# Editing a minibinder against IscA

The surface this binder covers is made up of a helix, several β-strands and adjoining loops of IscA, an iron-binding Fe-S cluster assembly protein from Bacillaceae. All structures and binding effects described here are computed predictions, not measurements.

Target sequence: MEITNEAKTVLQTLMAENKVDHVRVAYEGMGCCSPQIGLGLSQPEEKDKVENINDIQVAVDERVVEFVQAVKLDIQDNEEGQQQFVMTGLPENNC

Starting binder, 94 residues: SERADMRRVLRELSRFSKENGLRMRILRQQNSGARDRVVFFISSAADADRVIALLRRMAAEGSPAARRLLREFERERRRQEGDGPIQIRVPWPN

The two are predicted to dock like this:
Amino acid sequence: MEITNEAKTVLQTLMAENKVDHVRVAYEGMGCCSPQIGLGLSQPEEKDKVENINDIQVAVDERVVEFVQAVKLDIQDNEEGQQQFVMTGLPENNC
Amino acid sequence: SERADMRRVLRELSRFSKENGLRMRILRQQNSGARDRVVFFISSAADADRVIALLRRMAAEGSPAARRLLREFERERRRQEGDGPIQIRVPWPN
Repeated sequence: MEITNEAKTVLQTLMAENKVDHVRVAYEGMGCCSPQIGLGLSQPEEKDKVENINDIQVAVDERVVEFVQAVKLDIQDNEEGQQQFVMTGLPENNC
Repeated sequence: SERADMRRVLRELSRFSKENGLRMRILRQQNSGARDRVVFFISSAADADRVIALLRRMAAEGSPAARRLLREFERERRRQEGDGPIQIRVPWPN
């Protein structure tokens, strides 16, 4: 998993505003052929694999660890000039 | 189209957030085997209530995307009984 420098800056601000110190990558059940994966700001759970990625503490649900290896978390401007996070590199599996 | 309506609603939410100084961030997430998702990170319940008011107005004007977002925002707002951060996750329309 990769986090860009631009995304890091925004995440650090958001974590400070919300008084949390981890990003959590959650398992949200099975989709058609692969797990559904969510991103949140919350404490690690007991079986999470915790990694430091570009100085961000990331807790990954053990059930999705292998599915997020190539994921990139970035920041883009929308059409109104507002920043929004973009998560790409999730496995495509159109069953 | 419903996708075009969702894009319009997200633009309006982003504009509203900027104009009113809300602490809201939007994540667009590609998801395998399912529709893409939009995740909202909102730092306070007060900011979420302001977004809900806007979504109610847009839903009343006939936006299906605003109606869908409103339902999810209200659900998460009820779960968050304090003034803490709120996270809302909604799939992209077909």

Each round edits the parent sequence, the binder's best version so far, and is compared with it.

## Round 1: p.Ser43Arg

Binder Ser43, in a loop, grazes target Glu17 and Asn18. With arginine, predicted binding is about the same, and the parent sequence stays. Arg43 lies against Glu17 and hydrogen-bonds to its backbone, without evident benefit.

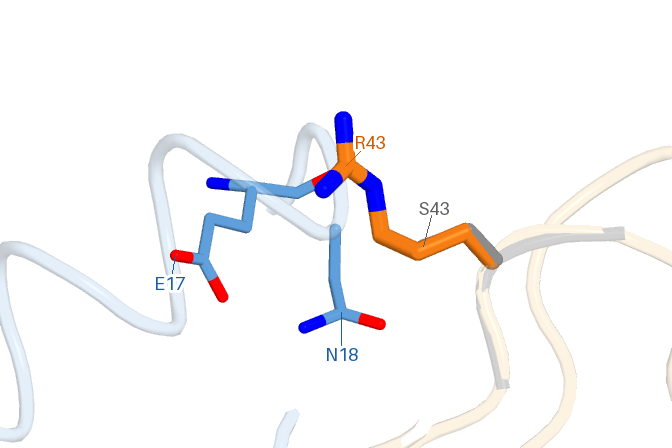
The p.Ser43Arg edit beside target Glu17 and Asn18, with the old side chain gray, the new one orange and target residues blue. Here and below, any dashes link polar atoms that lie close in one sampled model; the text counts only contacts that most of the models share.

## Round 2: p.Arg25Lys

Arg25, on the binder's first strand, rests against target Leu14. Lysine leaves the modelled interaction essentially unchanged and is not kept. It preserves the Leu14 contact, probably because it has a similar long aliphatic stem.

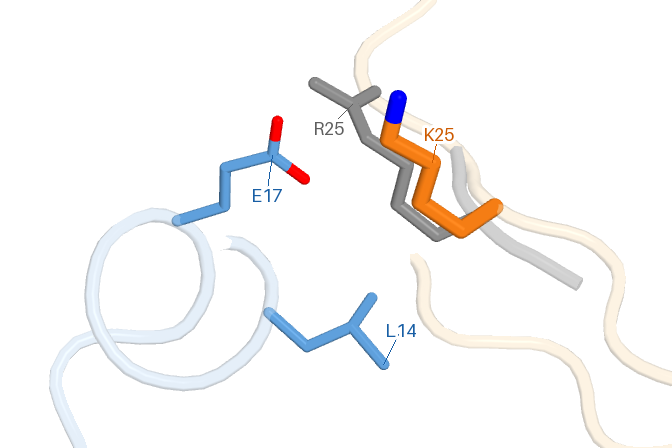
The p.Arg25Lys edit near target Leu14 and Glu17.

## Round 3: p.Phe41Thr

Phe41, on the binder's second strand, contacts target Leu14 and Leu41. The threonine variant is a poorer predicted binder and is dropped. It cannot be placed reliably on the target, suggesting that a small polar residue cannot replace the ring between these leucines.

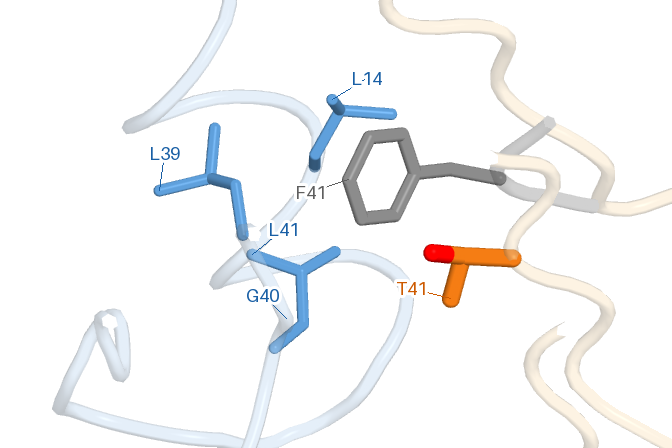
The p.Phe41Thr edit with target Leu14, Leu39, Gly40 and Leu41.

## Round 4: p.Gln30Ile and p.Arg37His

Binder Gln30, on the first strand, pairs its backbone with target Met87. Arg37, on the second, forms a salt bridge with target Glu28 and a hydrogen bond with Gln36. The variant is level by the score and is not kept. Ile30 adds contacts with target Gln84 and Val86 and backbone pairing with Phe85, while His37 makes no lasting contact. Gains and losses may cancel.

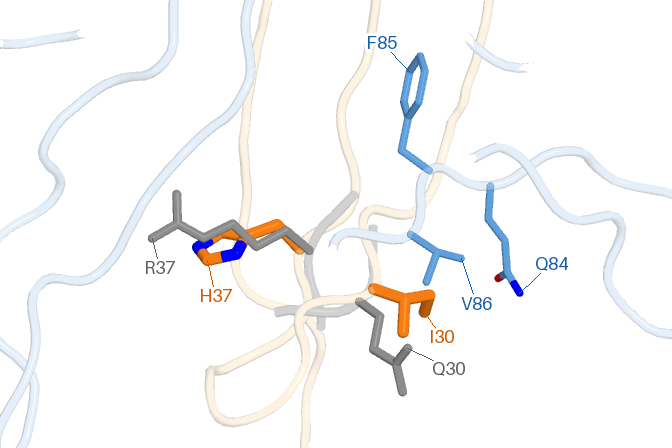
The p.Gln30Ile and p.Arg37His edits, with target Gln84, Phe85 and Val86.

## Round 5: p.Leu27Phe

Leu27, on the binder's first strand, touches target Phe85. Phenylalanine is predicted to stabilize the complex and enters the parent sequence. The ring retains that contact and also reaches target Val10, Leu14 and Gln83, probably filling a mostly hydrophobic hollow between helix and strand more completely.

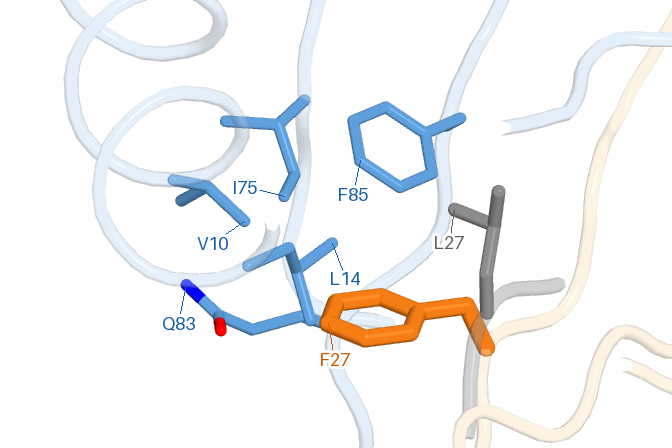
The p.Leu27Phe edit among target Val10, Leu14, Ile75, Gln83 and Phe85.

## Round 6: p.Leu10Phe and p.Phe27Thr

Leu10, in the binder's first helix, skims target Gln82, while Phe27 occupies the hollow. The variant is predicted to bind more weakly and is discarded. Phe10 remains peripheral, and Thr27 keeps only target Phe85. Emptying the hollow is the likelier cause, although neither edit is tested alone.

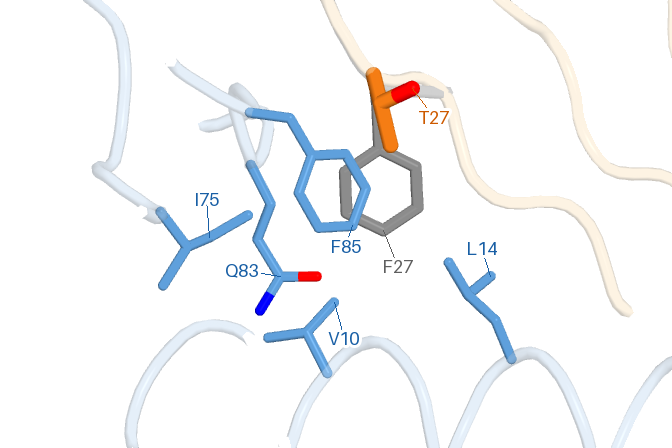
The p.Phe27Thr edit among target Val10, Leu14, Ile75, Gln83 and Phe85.

## Round 7: p.Arg37Leu

Binder Arg37 still engages target Glu28 and Gln36. Leucine makes little difference to predicted binding, so the parent sequence stands. Leu37 only brushes target Gln36, Ile37 and Gly38. The salt bridge appears dispensable, perhaps because binder Arg89 also serves Glu28.

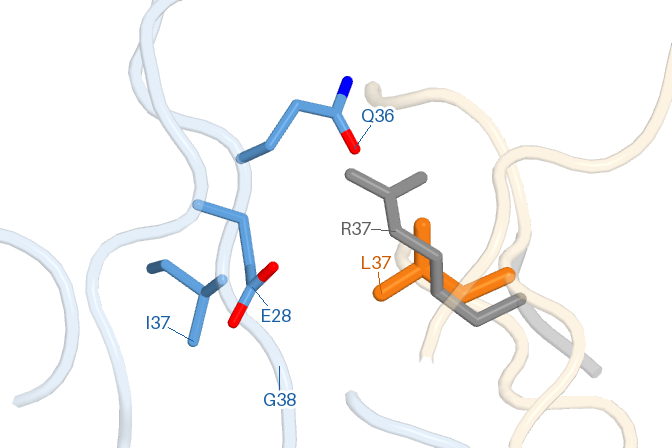
The p.Arg37Leu edit near target Glu28, Gln36, Ile37 and Gly38.

## Round 8: p.Arg23Ser and p.Arg28Asn

Binder Arg23, in a loop, grazes target Glu17, and Arg28, on the first strand, pairs its backbone with target Phe85. The modelled interaction gets stronger, and both edits are carried forward. Ser23 has no persistent contact. Asn28 extends the backbone pairing to target Gln83 and hydrogen-bonds to Gln84. Better strand pairing is a plausible reason, but the edits cannot be credited separately.

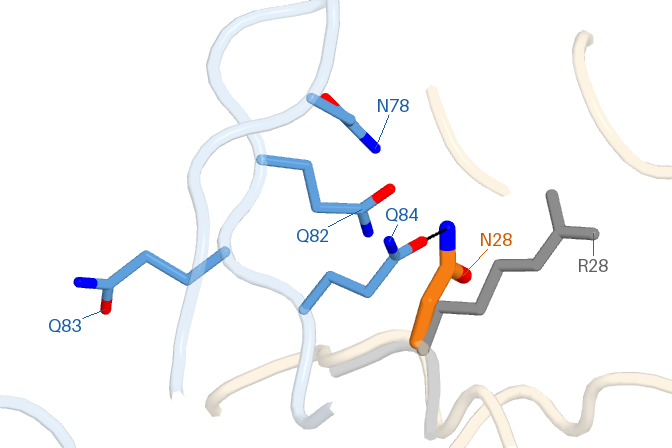
The p.Arg28Asn edit beside target Asn78, Gln82, Gln83 and Gln84.

## Round 9: p.Arg25Tyr and p.Gly33Gln

Binder Arg25 now contacts target Leu14 and forms a salt bridge with Glu17. The backbone of Gly33, in a binder loop, hydrogen-bonds to target Asn93. The pair is predicted to destabilize the complex greatly and is rejected. The binder shifts: Tyr25 meets target Asn18, Val20 and Leu41, and Gln33 only skims Glu92 and Asn93. Binder Phe27 loses target Val10, Ile75 and Gln83, so either edit may act by unseating this ring.

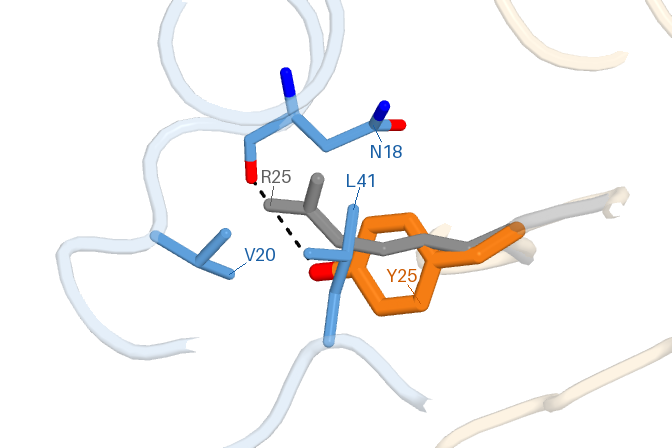
The p.Arg25Tyr edit with target Asn18, Val20 and Leu41.

## Round 10: p.Phe41Gly

Binder Phe41 spans target Leu14 and Leu41. The glycine variant is inferior by the score and is dropped. Gly41 holds no contact, the binder moves, and its Arg25 leaves target Leu14 and Glu17. The ring apparently helps fix the binder's position.

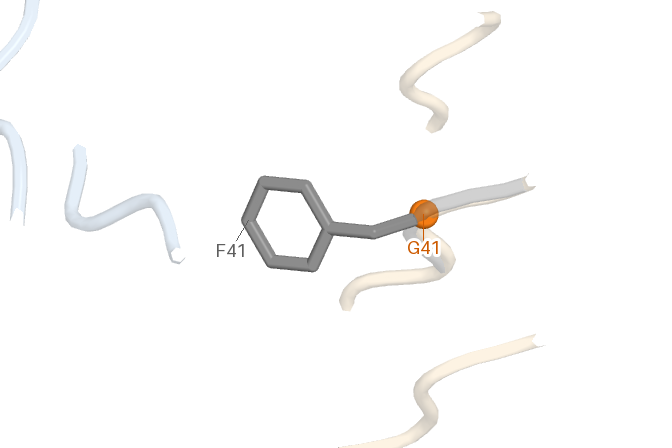
The p.Phe41Gly edit, with no target residue close enough to be drawn.

## Round 11: p.Phe41Val

Valine replaces the same ring on the two target leucines. The modelled interaction gets weaker, and the parent sequence is retained. Val41 hardly reaches target Asn18 and Leu41, and binder Phe27 loses target Val10 and Ile75. Hydrophobicity without sufficient size seems inadequate here.

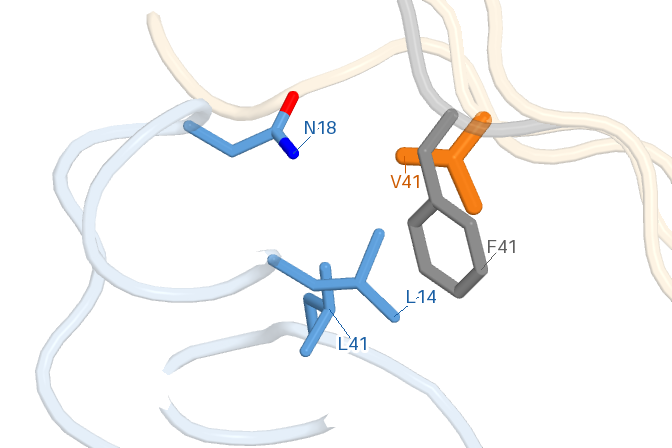
The p.Phe41Val edit near target Leu14, Asn18 and Leu41.

## Round 12: p.Arg37Met and p.Phe41Val

These binder edits replace Arg37, salt-bridged to target Glu28, and Phe41, on target Leu14 and Leu41. The result is a far poorer predicted binder and is discarded. No dependable binding arrangement emerges. Since valine alone costs less, position 37 may matter more once the ring is gone.

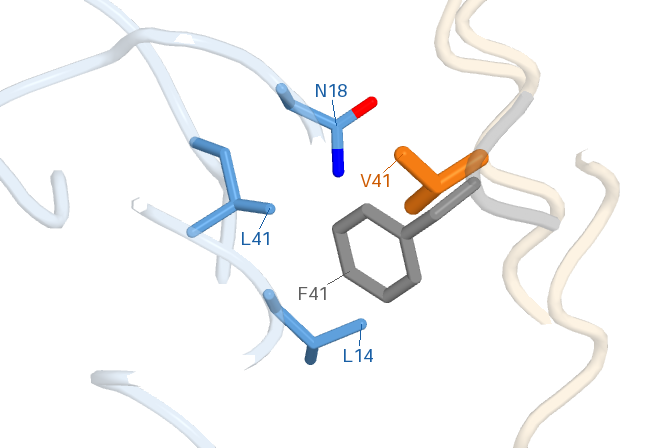
The p.Phe41Val edit in the double variant, with target Leu14, Asn18 and Leu41.

## Round 13: p.Gln30Val and p.Arg37His

Binder Gln30 now hydrogen-bonds to target Gln84, touches Val86 and pairs with the Phe85 and Met87 backbones; Arg37 bridges to target Glu28. This variant is predicted to bind more tightly and becomes the parent sequence. Val30 keeps the pairing and a Gln84 contact, while His37 loses the bridge. The contacts do not explain the gain. Valine's preference for strands might contribute, although the similar isoleucine brings no net gain with His37 in round 4, on an earlier parent sequence.

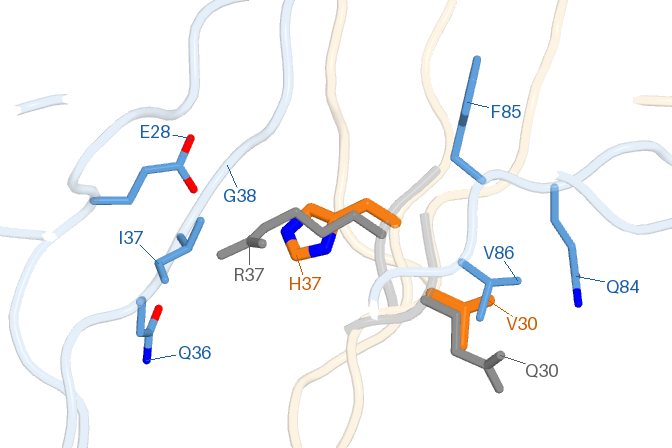
The p.Gln30Val and p.Arg37His edits, with target Glu28, Gln36 to Gly38 and Gln84 to Val86.

## Round 14: p.Ser14Arg and p.Val39Leu

Neither Ser14, in the binder's first helix, nor Val39, on its second strand, makes sustained contact with the target. The variant is far superior by the score, and both edits are kept. Arg14 reaches target Gln82, and binder Leu39 meets the target's own Leu39. Binder Gln29 gains contact with target Gly38 and a hydrogen bond to the Ile37 backbone. The longer side chains probably close gaps, though their separate shares are unknown.

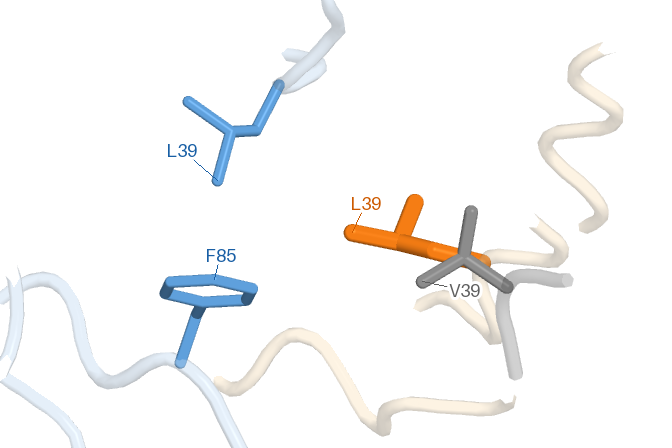
The p.Val39Leu edit beside target Leu39 and Phe85.

## Round 15: p.Asn28Pro and p.Ser43Arg

Binder Asn28 pairs with the backbones of target Gln83 and Phe85 and touches Gln84; Ser43 grazes target Glu17 and Asn18. The edits are predicted to destabilize the complex and are dropped. Pro28, lacking an amide hydrogen, loses the Gln83 pairing, and Arg43 rests on Glu17. Binder Gln29 also loses its bonds to the target's Ile37 and Leu39 backbones. Either edit could contribute.

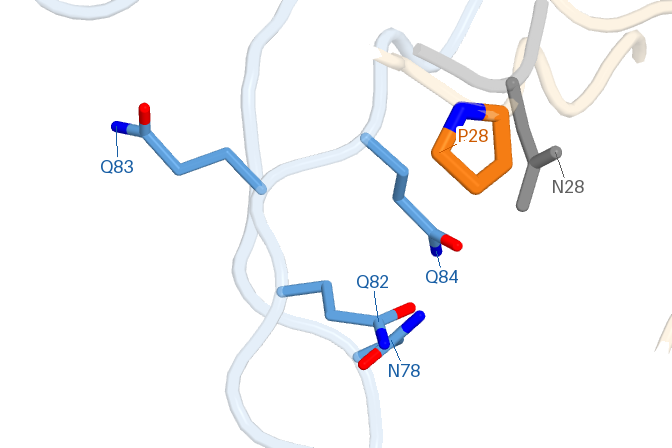
The p.Asn28Pro edit beside target Asn78, Gln82, Gln83 and Gln84.

## Round 16: p.Ser32Pro and p.Glu81Pro

Both positions lie in binder loops: Ser32 pairs its backbone with target Met87, while Glu81 has no regular partner on the target. Predicted binding is weaker, and neither edit is kept. Pro32 only brushes target Met87, Thr88 and Leu90, and binder Asn28 loses target Gln83 and Gln84. Disrupted strand pairing is a likely cause, although Pro81, still out of contact, could affect the fold.

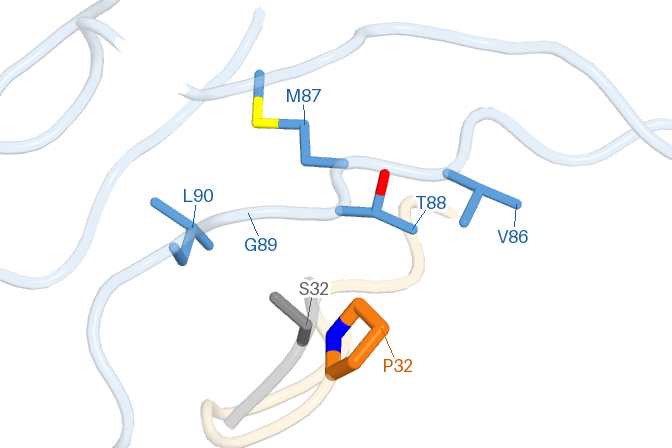
The p.Ser32Pro edit along target Val86 to Leu90.

## Round 17: p.Ser43Arg

Binder Ser43, still lightly touching target Glu17 and Asn18, becomes arginine in the current parent sequence. The modelled interaction gets much weaker, and the edit is rejected. Arg43 lies against Glu17, while binder Asn28 loses target Gln83 and Gln84. Given the neutral result in round 1, the effect seems to depend on the surrounding sequence, and the local contacts do not account for its size.

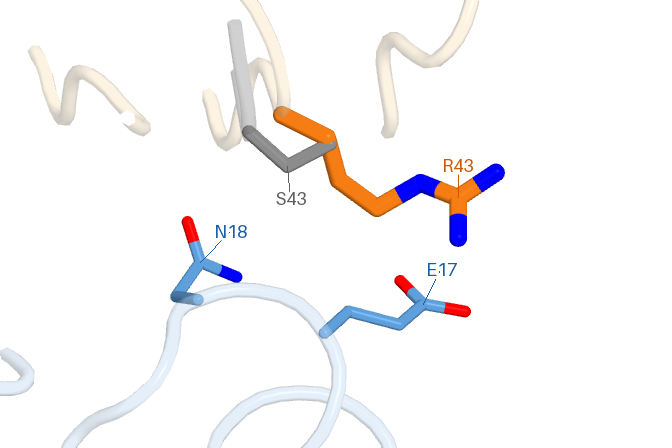
The p.Ser43Arg edit beside target Glu17 and Asn18.

## Round 18: p.Asn28Pro and p.Leu55Val

Binder Asn28 pairs with target Gln83 and Phe85, whereas Leu55, in the second helix, makes no lasting target contact. This variant is a poorer predicted binder and is not adopted. Pro28 again forfeits the Gln83 pairing, and binder Gln29 loses target Ile37, Gly38 and Leu39. The resemblance to round 15 implicates proline, though Val55, also out of contact, may contribute.

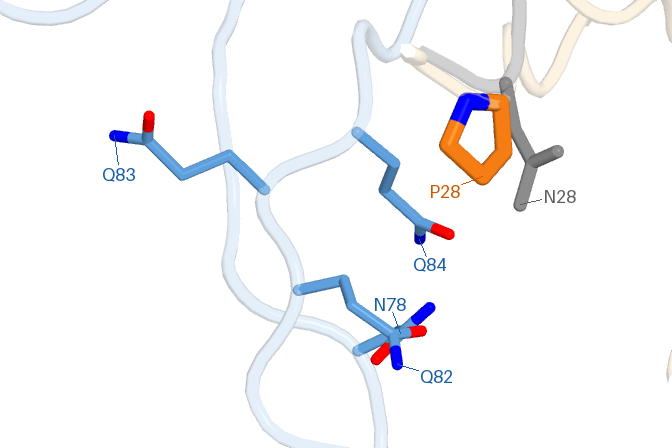
The p.Asn28Pro edit with target Asn78, Gln82, Gln83 and Gln84.

## The final design

The best design comes from round 14 and carries p.Ser14Arg, p.Arg23Ser, p.Leu27Phe, p.Arg28Asn, p.Gln30Val, p.Arg37His and p.Val39Leu. It is predicted to bind far more tightly than the starting binder, and its interface is modelled with confidence.

Final sequence: SERADMRRVLRELRRFSKENGLSMRIFNQVNSGARDHVLFFISSAADADRVIALLRRMAAEGSPAARRLLREFERERRRQEGDGPIQIRVPWPN

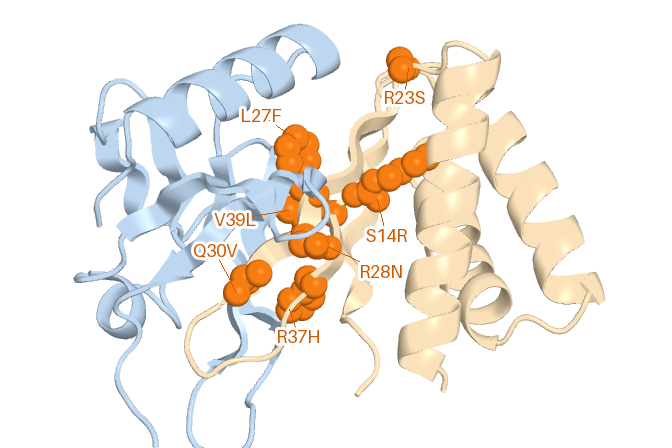
The final complex, with the target pale blue, the binder pale orange and side chains that differ from the start as orange spheres.

## What this target wants from a binder

The predictions favor large aromatic residues at binder positions 27 and 41: one in the hollow lined by target Val10, Leu14, Ile75, Gln83 and Phe85, the other across target Leu14 and Leu41. They also favor unbroken backbone pairing from binder positions 28 to 32 along target Gln83 to Met87, with Asn28 and Val30 in the best design. Binder Leu39 against target Leu39 and Arg14 against target Gln82 are favored as a pair.

Binder position 25 accommodates a long, basic side chain over target Leu14. Binder Arg89 maintains a salt bridge to target Glu28, and position 37 can give up its own while Phe41 is present.

The predictions disfavor small residues at binder positions 27 and 41, proline at 28 or 32, and Tyr25 combined with Gln33, although of these only the position 41 edits are tested alone. They also disfavor Arg43 in the final sequence, despite its being tolerated at the start.